Mutations in a minibinder against a ThiS family protein

The target was a ThiS family protein from Halobacteriales.

Target sequence: MCDIDISRSLAARVGAQEAHVGVREGDTVRDVIDRLVDLYGSQVASGMLDGNRLRSDVIAVRNPDTDHESVTADTTLQPGDSLEFHLTSEHEKVSGSA

Starting binder sequence: SLFDNPELAVRVYAAGDPPLRRELLNEVKIFKLFEEEAKRGELSPSDRKDLIKILDELRDRMRKEGKPALAQVFANLKIRIFGL

The two are predicted to dock like this:
């Protein structure tokens, strides 16, 4: 299982806030987004992806409670991983940087 | 009127399109949470800007798809939350 959080304004863009999806070793962030499309509709893909990459204003963070590392659509996942998606405007605000 | 209850309005006007109905009910749920923040003066300028843009895009999409009653749901939400 992978816990998915979609924050604030990005959630409003794509019409989804939280999900729990099955993940196998070797699944990518893009595979998870495809599963979200199956659950919520194609606007998830158009709101998060530009072709095969995350849109330039979308940030994905794997395991935000431990790593804080942003990842790409091609990043592989493990069962038990969590993902947080948010807008770059939300990321800048959360970090408190000028 | 029905537009005072956007969840009910979506249920009525999207009844013939279950995938769209589900998508728009999710959107209405999310905007109701932000409406509560806006009432308390707790909505950031960045979130305000993003949310206004998203409401405009939803309204415009529904108009393009020939769904003016659903477009009015999001026009009304914009007025209700932001006074615009």

All structures and binding outcomes here were predicted by computation, and none was measured.

1. The first trial changed binder lysine 29 to serine, in helix 2, where the lysine had no lasting contact with the target. The predicted outcome for binding was an improvement, and the variant became the template, the best design so far and the basis for further mutation. Ser29 made no lasting contact either, but binder Glu23 gained contacts with target Gly41 and Gln43, and binder Arg61 a hydrogen bond to that glutamine. The benefit was probably indirect.

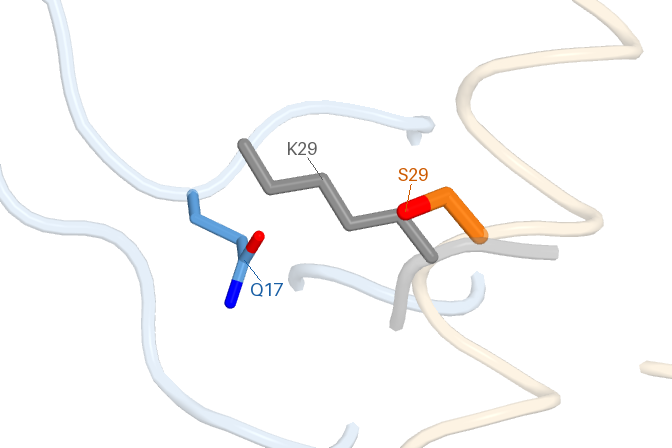
Lysine 29 to serine is shown with target Gln17, the old side chain in gray, the new one in orange and the target in blue. The close-ups each come from a single predicted structure, whose polar contacts are dashed; only those that persist from model to model count as bonds in the text.

2. Binder arginine 61, in helix 3, hydrogen-bonded to target Ser42 and Gln43 and was changed to phenylalanine. The variant's affinity was estimated to be lower than the template's. The ring only grazed target Gln43, so in this setting it apparently offered too little packing to replace the polar contacts.

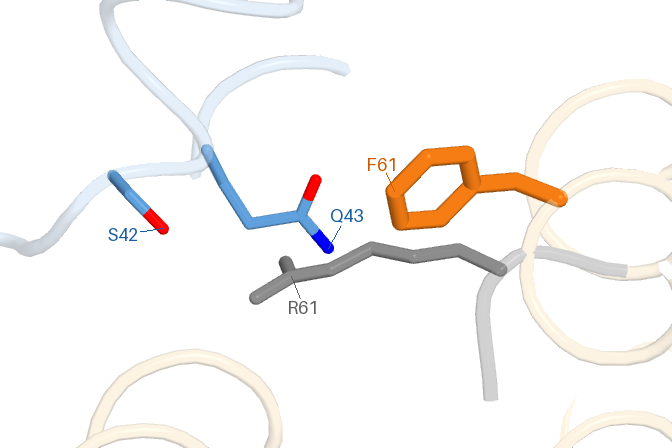
Arginine 61 to phenylalanine is shown with target Ser42 and Gln43.

3. Aspartate 50 to alanine altered a residue in binder helix 3 that lay against target Ser9 and Leu87 and hydrogen-bonded to target Ser89. The modelled interface was far less stable. The variant could not be placed reliably, though losing the carboxylate's hydrogen bond was a plausible cause.

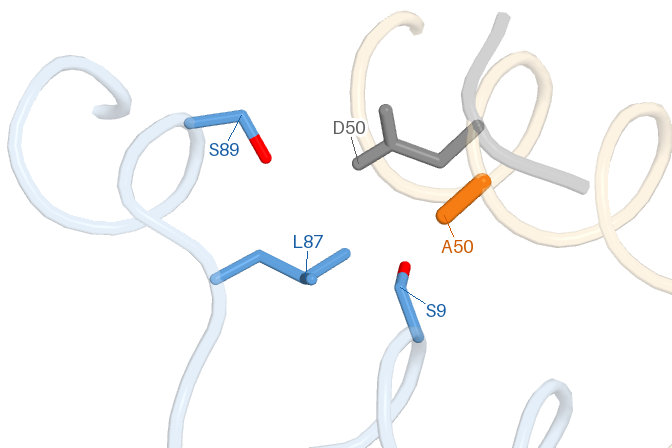
Aspartate 50 to alanine is overlaid on the template's pose, with target Ser9, Leu87 and Ser89.

4. Binder leucine 51, which just brushed target Ala12 from helix 3, was changed to methionine. Against the template, the computed outcome was strongly negative for binding. No dependable pose emerged. So slight a contact did not explain the loss, and the branched leucine may have mattered for the binder's own packing.

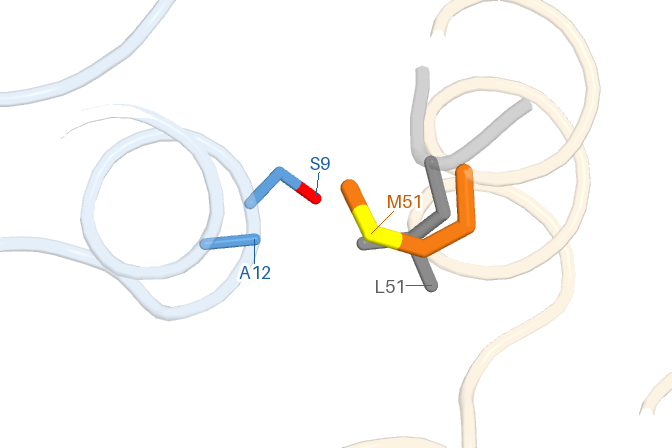
Leucine 51 to methionine is shown with target Ser9 and Ala12.

5. Leucine 58 to serine replaced a side chain in binder helix 3 that rested on target Gln43. Much weaker binding was computed. The binder's placement became uncertain, perhaps because a small polar residue could not fill the space the leucine had occupied.

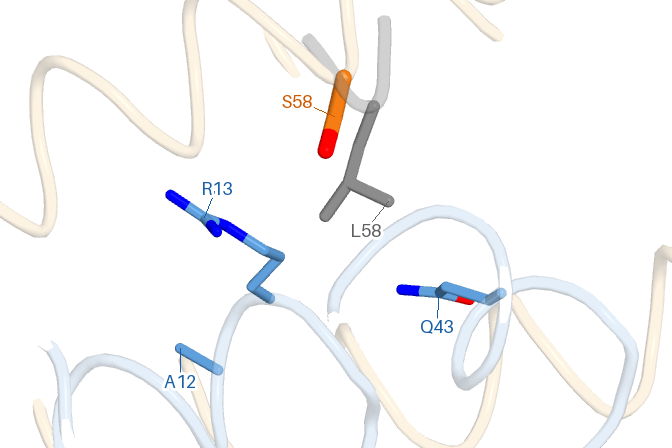
Leucine 58 to serine is shown with target Ala12, Arg13 and Gln43.

6. Binder glutamate 27, in helix 2, lay against target Gly15 and hydrogen-bonded to its backbone; it was changed to serine. Predicted binding strength was far higher than the template's, and this variant took its place. Ser27 bonded to the backbone of both target Ala12 and Gly15, and binder Asn26 also gained a bond to that glycine, although binder Ile30 and Asp50 lost some packing. A short hydroxyl side chain probably fitted this exposed backbone better than a long acidic one.

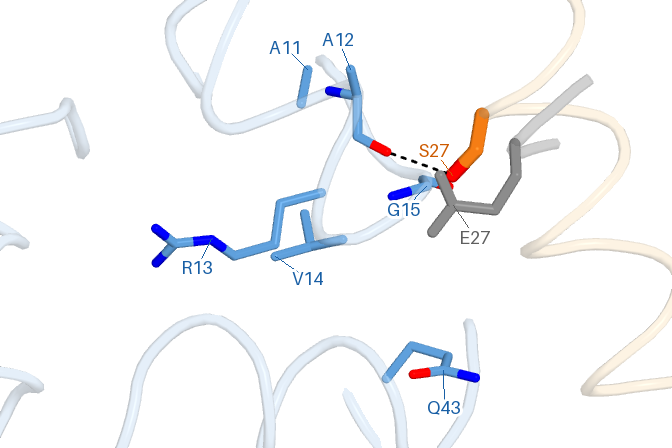
Glutamate 27 to serine is shown with target Ala11 through Gly15 and Gln43.

7. Arginine 61 to phenylalanine was tried on the new template, where the binder's arginine hydrogen-bonded to target Ser42 and Gln43 and also touched target Ser46. The predicted outcome for engagement of the target was essentially no change. The ring lay against all three residues, and binder Lys53 gained a salt bridge to target Asp57 while approaching the like-charged target Arg55. Fuller ring packing than in trial 2 may have offset the lost hydrogen bonds.

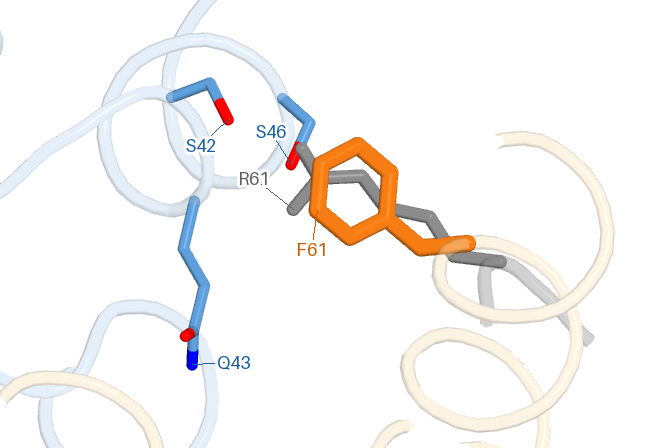
Arginine 61 to phenylalanine is shown with target Ser42, Gln43 and Ser46.

8. Binder aspartate 47, in helix 3, sat near another acid, target Glu90, and was changed to histidine. Affinity was estimated to be far below the template's. The complex had no trustworthy arrangement, and the template's contacts did not explain why removing an apparent repulsion should cost so much.

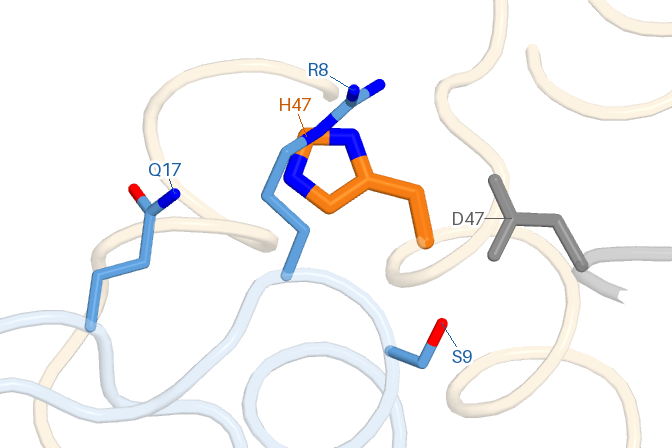
Aspartate 47 to histidine is overlaid on the template's pose, with target Arg8, Ser9 and Gln17.

9. Proline 19 to tryptophan enlarged a residue in binder helix 2 that lightly touched target Tyr40. The interface was predicted to be less stable. Trp19 only skimmed target Asp38, Leu39 and Gly41, while binder Lys53 paired with target Asp57. The large ring apparently found no pocket, and the proline may have helped shape the start of its helix.

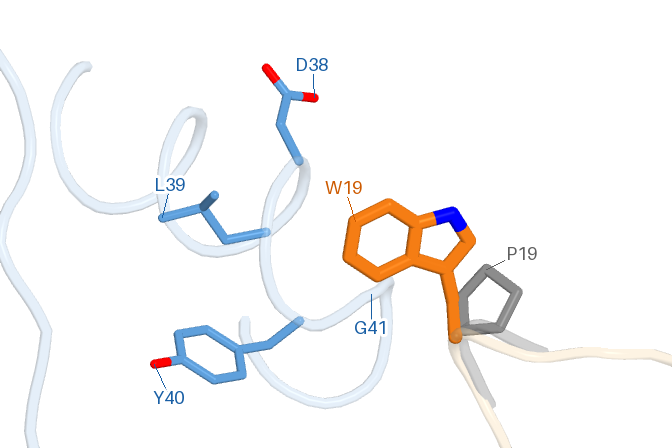
Proline 19 to tryptophan is shown with target Asp38, Leu39, Tyr40 and Gly41.

10. Binder glutamate 23, in helix 2, was changed to histidine. It had lain against target Tyr40, Gly41 and Gln43, hydrogen-bonding to the backbone of the latter two. Relative to the template, the computed effect on binding was negative. His23 still touched target Gln43 but otherwise turned to target Val14, bonding to its backbone. The rigid ring was perhaps an awkward fit in a confined space.

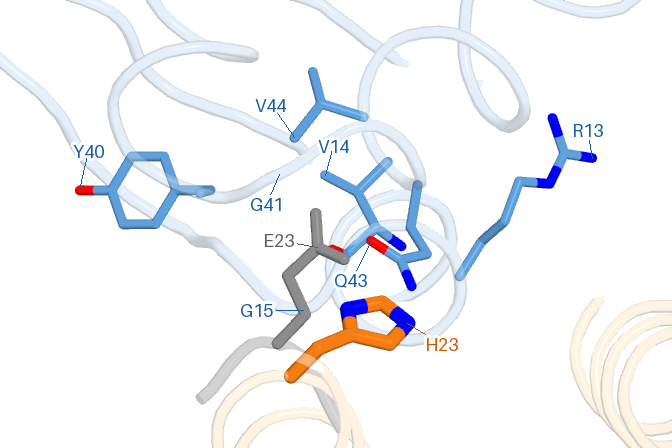
Glutamate 23 to histidine is shown with target residues including Val14, Tyr40, Gly41 and Gln43.

11. Glutamate 57 to isoleucine changed a residue in binder helix 3 that formed salt bridges with target Arg13 and Arg55. The calculation gave much weaker binding. Ile57 scarcely reached target Arg13, and binder Glu23 lost its hydrogen bond to target Gly41. The two arginines most likely needed an acidic partner, a role no hydrocarbon could fill.

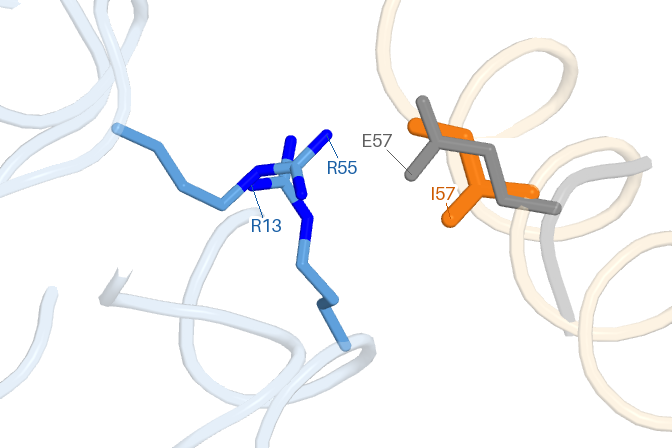
Glutamate 57 to isoleucine is shown with target Arg13 and Arg55.

12. Binder phenylalanine 31, which leaned on target Ala12 from helix 2, was changed to threonine. Binding seemed far weaker than the template's in the prediction. No clear binding mode was found. Threonine was probably too small to cover the alanine's methyl group, and its branching is also less favorable in a helix.

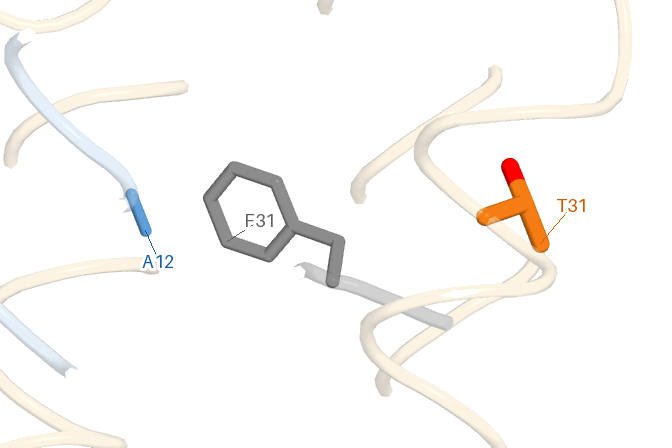
Phenylalanine 31 to threonine is overlaid on the template's pose, with target Ala12.

13. Binder leucine 58, by now in only glancing contact with target Ala12 and Arg13, was changed to tyrosine. The predicted outcome for engagement of the target was a large loss. Tyr58 met target Arg13 and Gln43 and bonded to the arginine's backbone, but binder Glu23 lost both backbone hydrogen bonds and its contact with target Tyr40. Together with the serine result, this suggested a site suited to a medium-sized hydrophobic residue.

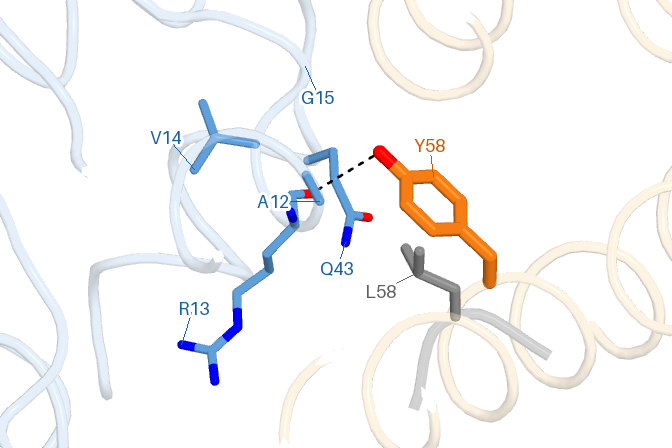
Leucine 58 to tyrosine is shown with target Ala12 through Gly15 and Gln43.

14. Aspartate 50 to phenylalanine put a ring where the binder's carboxylate touched target Leu87 and hydrogen-bonded to target Ser89. The estimated affinity was much lower than the template's. The variant's position on the target was unresolved. Phenylalanine might have suited the leucine, but it added bulk and could not preserve the bond to the serine.

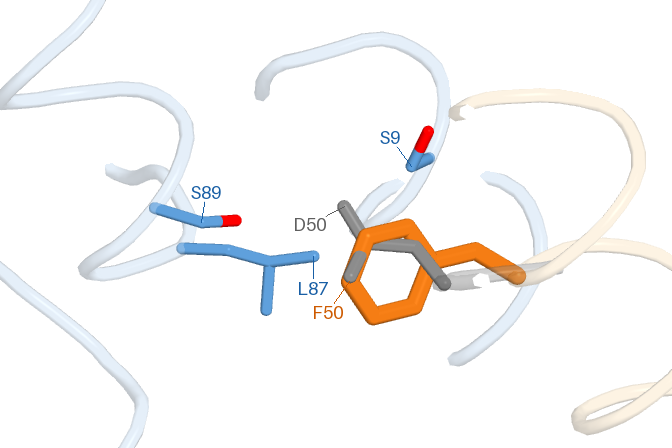
Aspartate 50 to phenylalanine is shown with target Ser9, Leu87 and Ser89.

15. Binder phenylalanine 34, in helix 2, lay across target Arg8 and Ser9 and was changed to glutamine. The resulting interface was expected to be far less stable. No convincing pose was obtained. A flexible amide presumably could not supply the broad, flat surface that the ring had presented to the arginine.

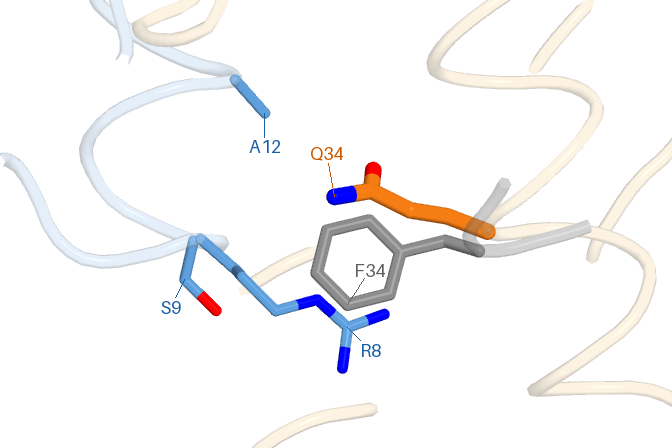
Phenylalanine 34 to glutamine is overlaid on the template's pose, with target Arg8, Ser9 and Ala12.

16. Binder aspartate 50, the partner of target Leu87 and Ser89, was changed to proline. The computed comparison with the template was strongly negative for binding, and the geometry of the complex was left in doubt. Besides removing the hydrogen-bonding side chain, proline may have distorted binder helix 3, since it lacks a backbone amide hydrogen.

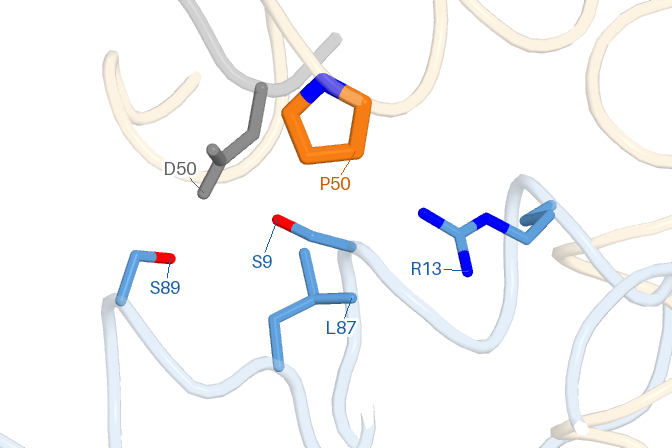
Aspartate 50 to proline is overlaid on the template's pose, with target Ser9, Arg13, Leu87 and Ser89.

17. Glutamate 23 to glycine removed the binder side chain at the position contacting target Tyr40, Gly41 and Gln43. Much tighter binding was computed, and the variant became the template. Gly23 only brushed target Gly15, Tyr40 and Gln43, but binder Arg22 now settled against that tyrosine, and binder Lys53 came near the like-charged target Arg55. As histidine had also fared worse, room for a close approach seemed more valuable here than the glutamate's hydrogen bonds.

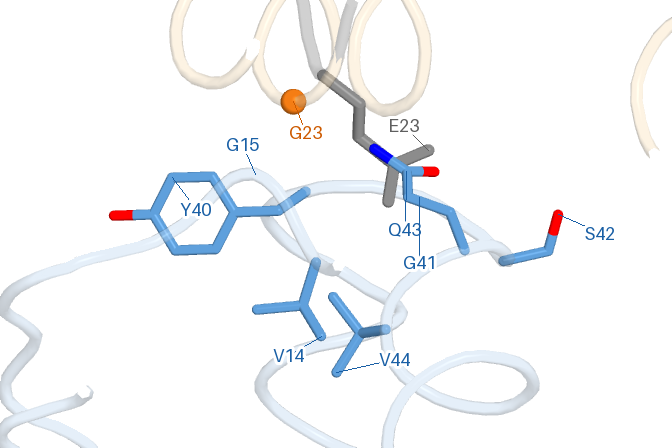
Glutamate 23 to glycine is shown with target Val14, Gly15 and Tyr40 through Val44.

18. Binder aspartate 50, still against target Leu87 and bonded to target Ser89, was changed to histidine. Predicted binding strength fell far below the template's. His50 held no persistent contact with the target. With alanine, phenylalanine and proline also disfavored, the site appeared to need the compact carboxylate, which even another polar group did not replace.

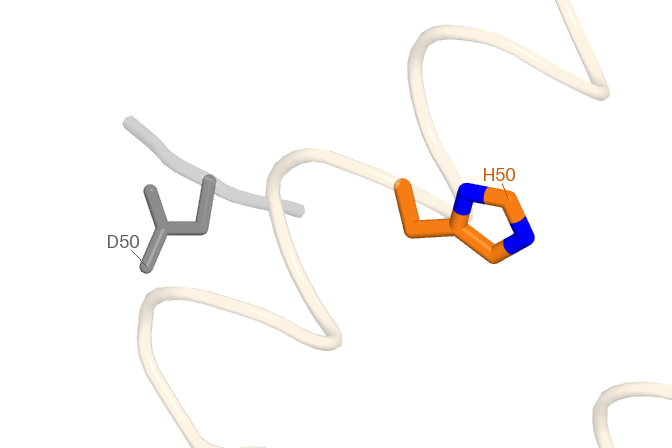
Aspartate 50 to histidine is shown with the template binder overlaid on the variant's pose.

19. Glutamate 37 to aspartate shortened a side chain in binder helix 2 that formed a salt bridge with target Arg8. The predicted outcome for binding was no appreciable change, and the template was kept. Asp37 made the same salt bridge, suggesting that charge mattered more than reach.

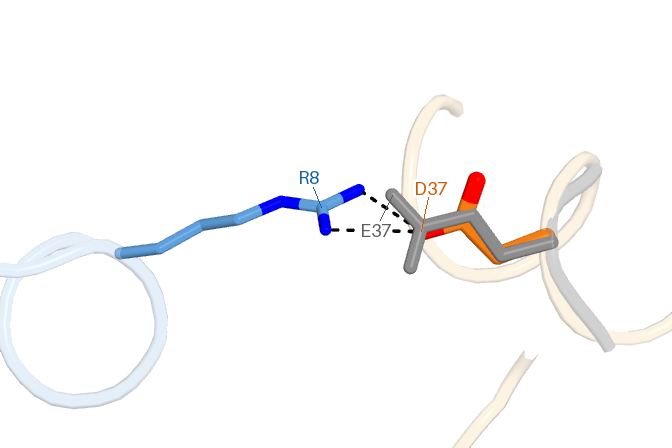
Glutamate 37 to aspartate is shown with target Arg8.

The best design overall came from trial 17 and carried lysine 29 to serine, glutamate 27 to serine and glutamate 23 to glycine. It was predicted to bind far better than the starting design, and its interface was modelled with confidence.

Final binder sequence: SLFDNPELAVRVYAAGDPPLRRGLLNSVSIFKLFEEEAKRGELSPSDRKDLIKILDELRDRMRKEGKPALAQVFANLKIRIFGL

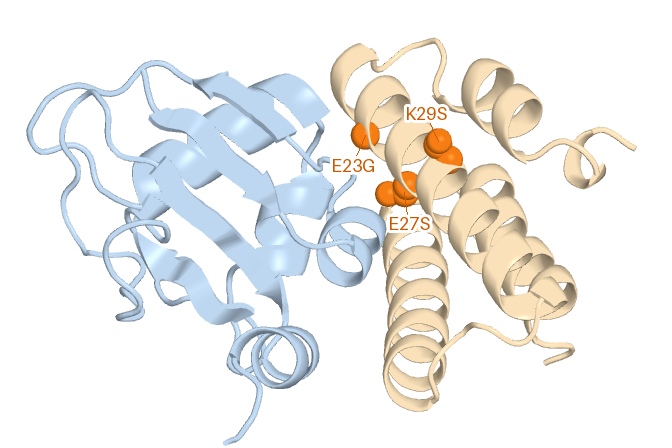
The whole final complex is shown with the target in pale blue, the binder in pale orange and the side chains that differ from the start as orange spheres.

The predictions favored small residues where binder helix 2 met the target around Gly15: glycine at 23, and serine at 27 to join Asn26 in bonding to the target's backbone. Serine at 29 also helped, without a lasting contact of its own. Farther along, they favored phenylalanine at binder positions 31 and 34, over target Ala12, Arg8 and Ser9, and accepted either acid at 37 opposite target Arg8. Binder Arg22, Ile30 and Ile54 also lined the final interface but were never varied.

On binder helix 3, the predictions favored aspartate at 50 facing target Ser89, glutamate at 57 pairing with target Arg13 and Arg55, and aspartate at 47, which formed a salt bridge with target Lys93 in the final model. Leucine was preferred at binder positions 51 and 58 despite their sparse contacts, and arginine was the safer choice at 61, where phenylalanine at best drew level. They argued against bulky rings at binder positions 19, 23 and 58, against trading the two interface phenylalanines for polar residues, and against giving up the acids at 47, 50 and 57.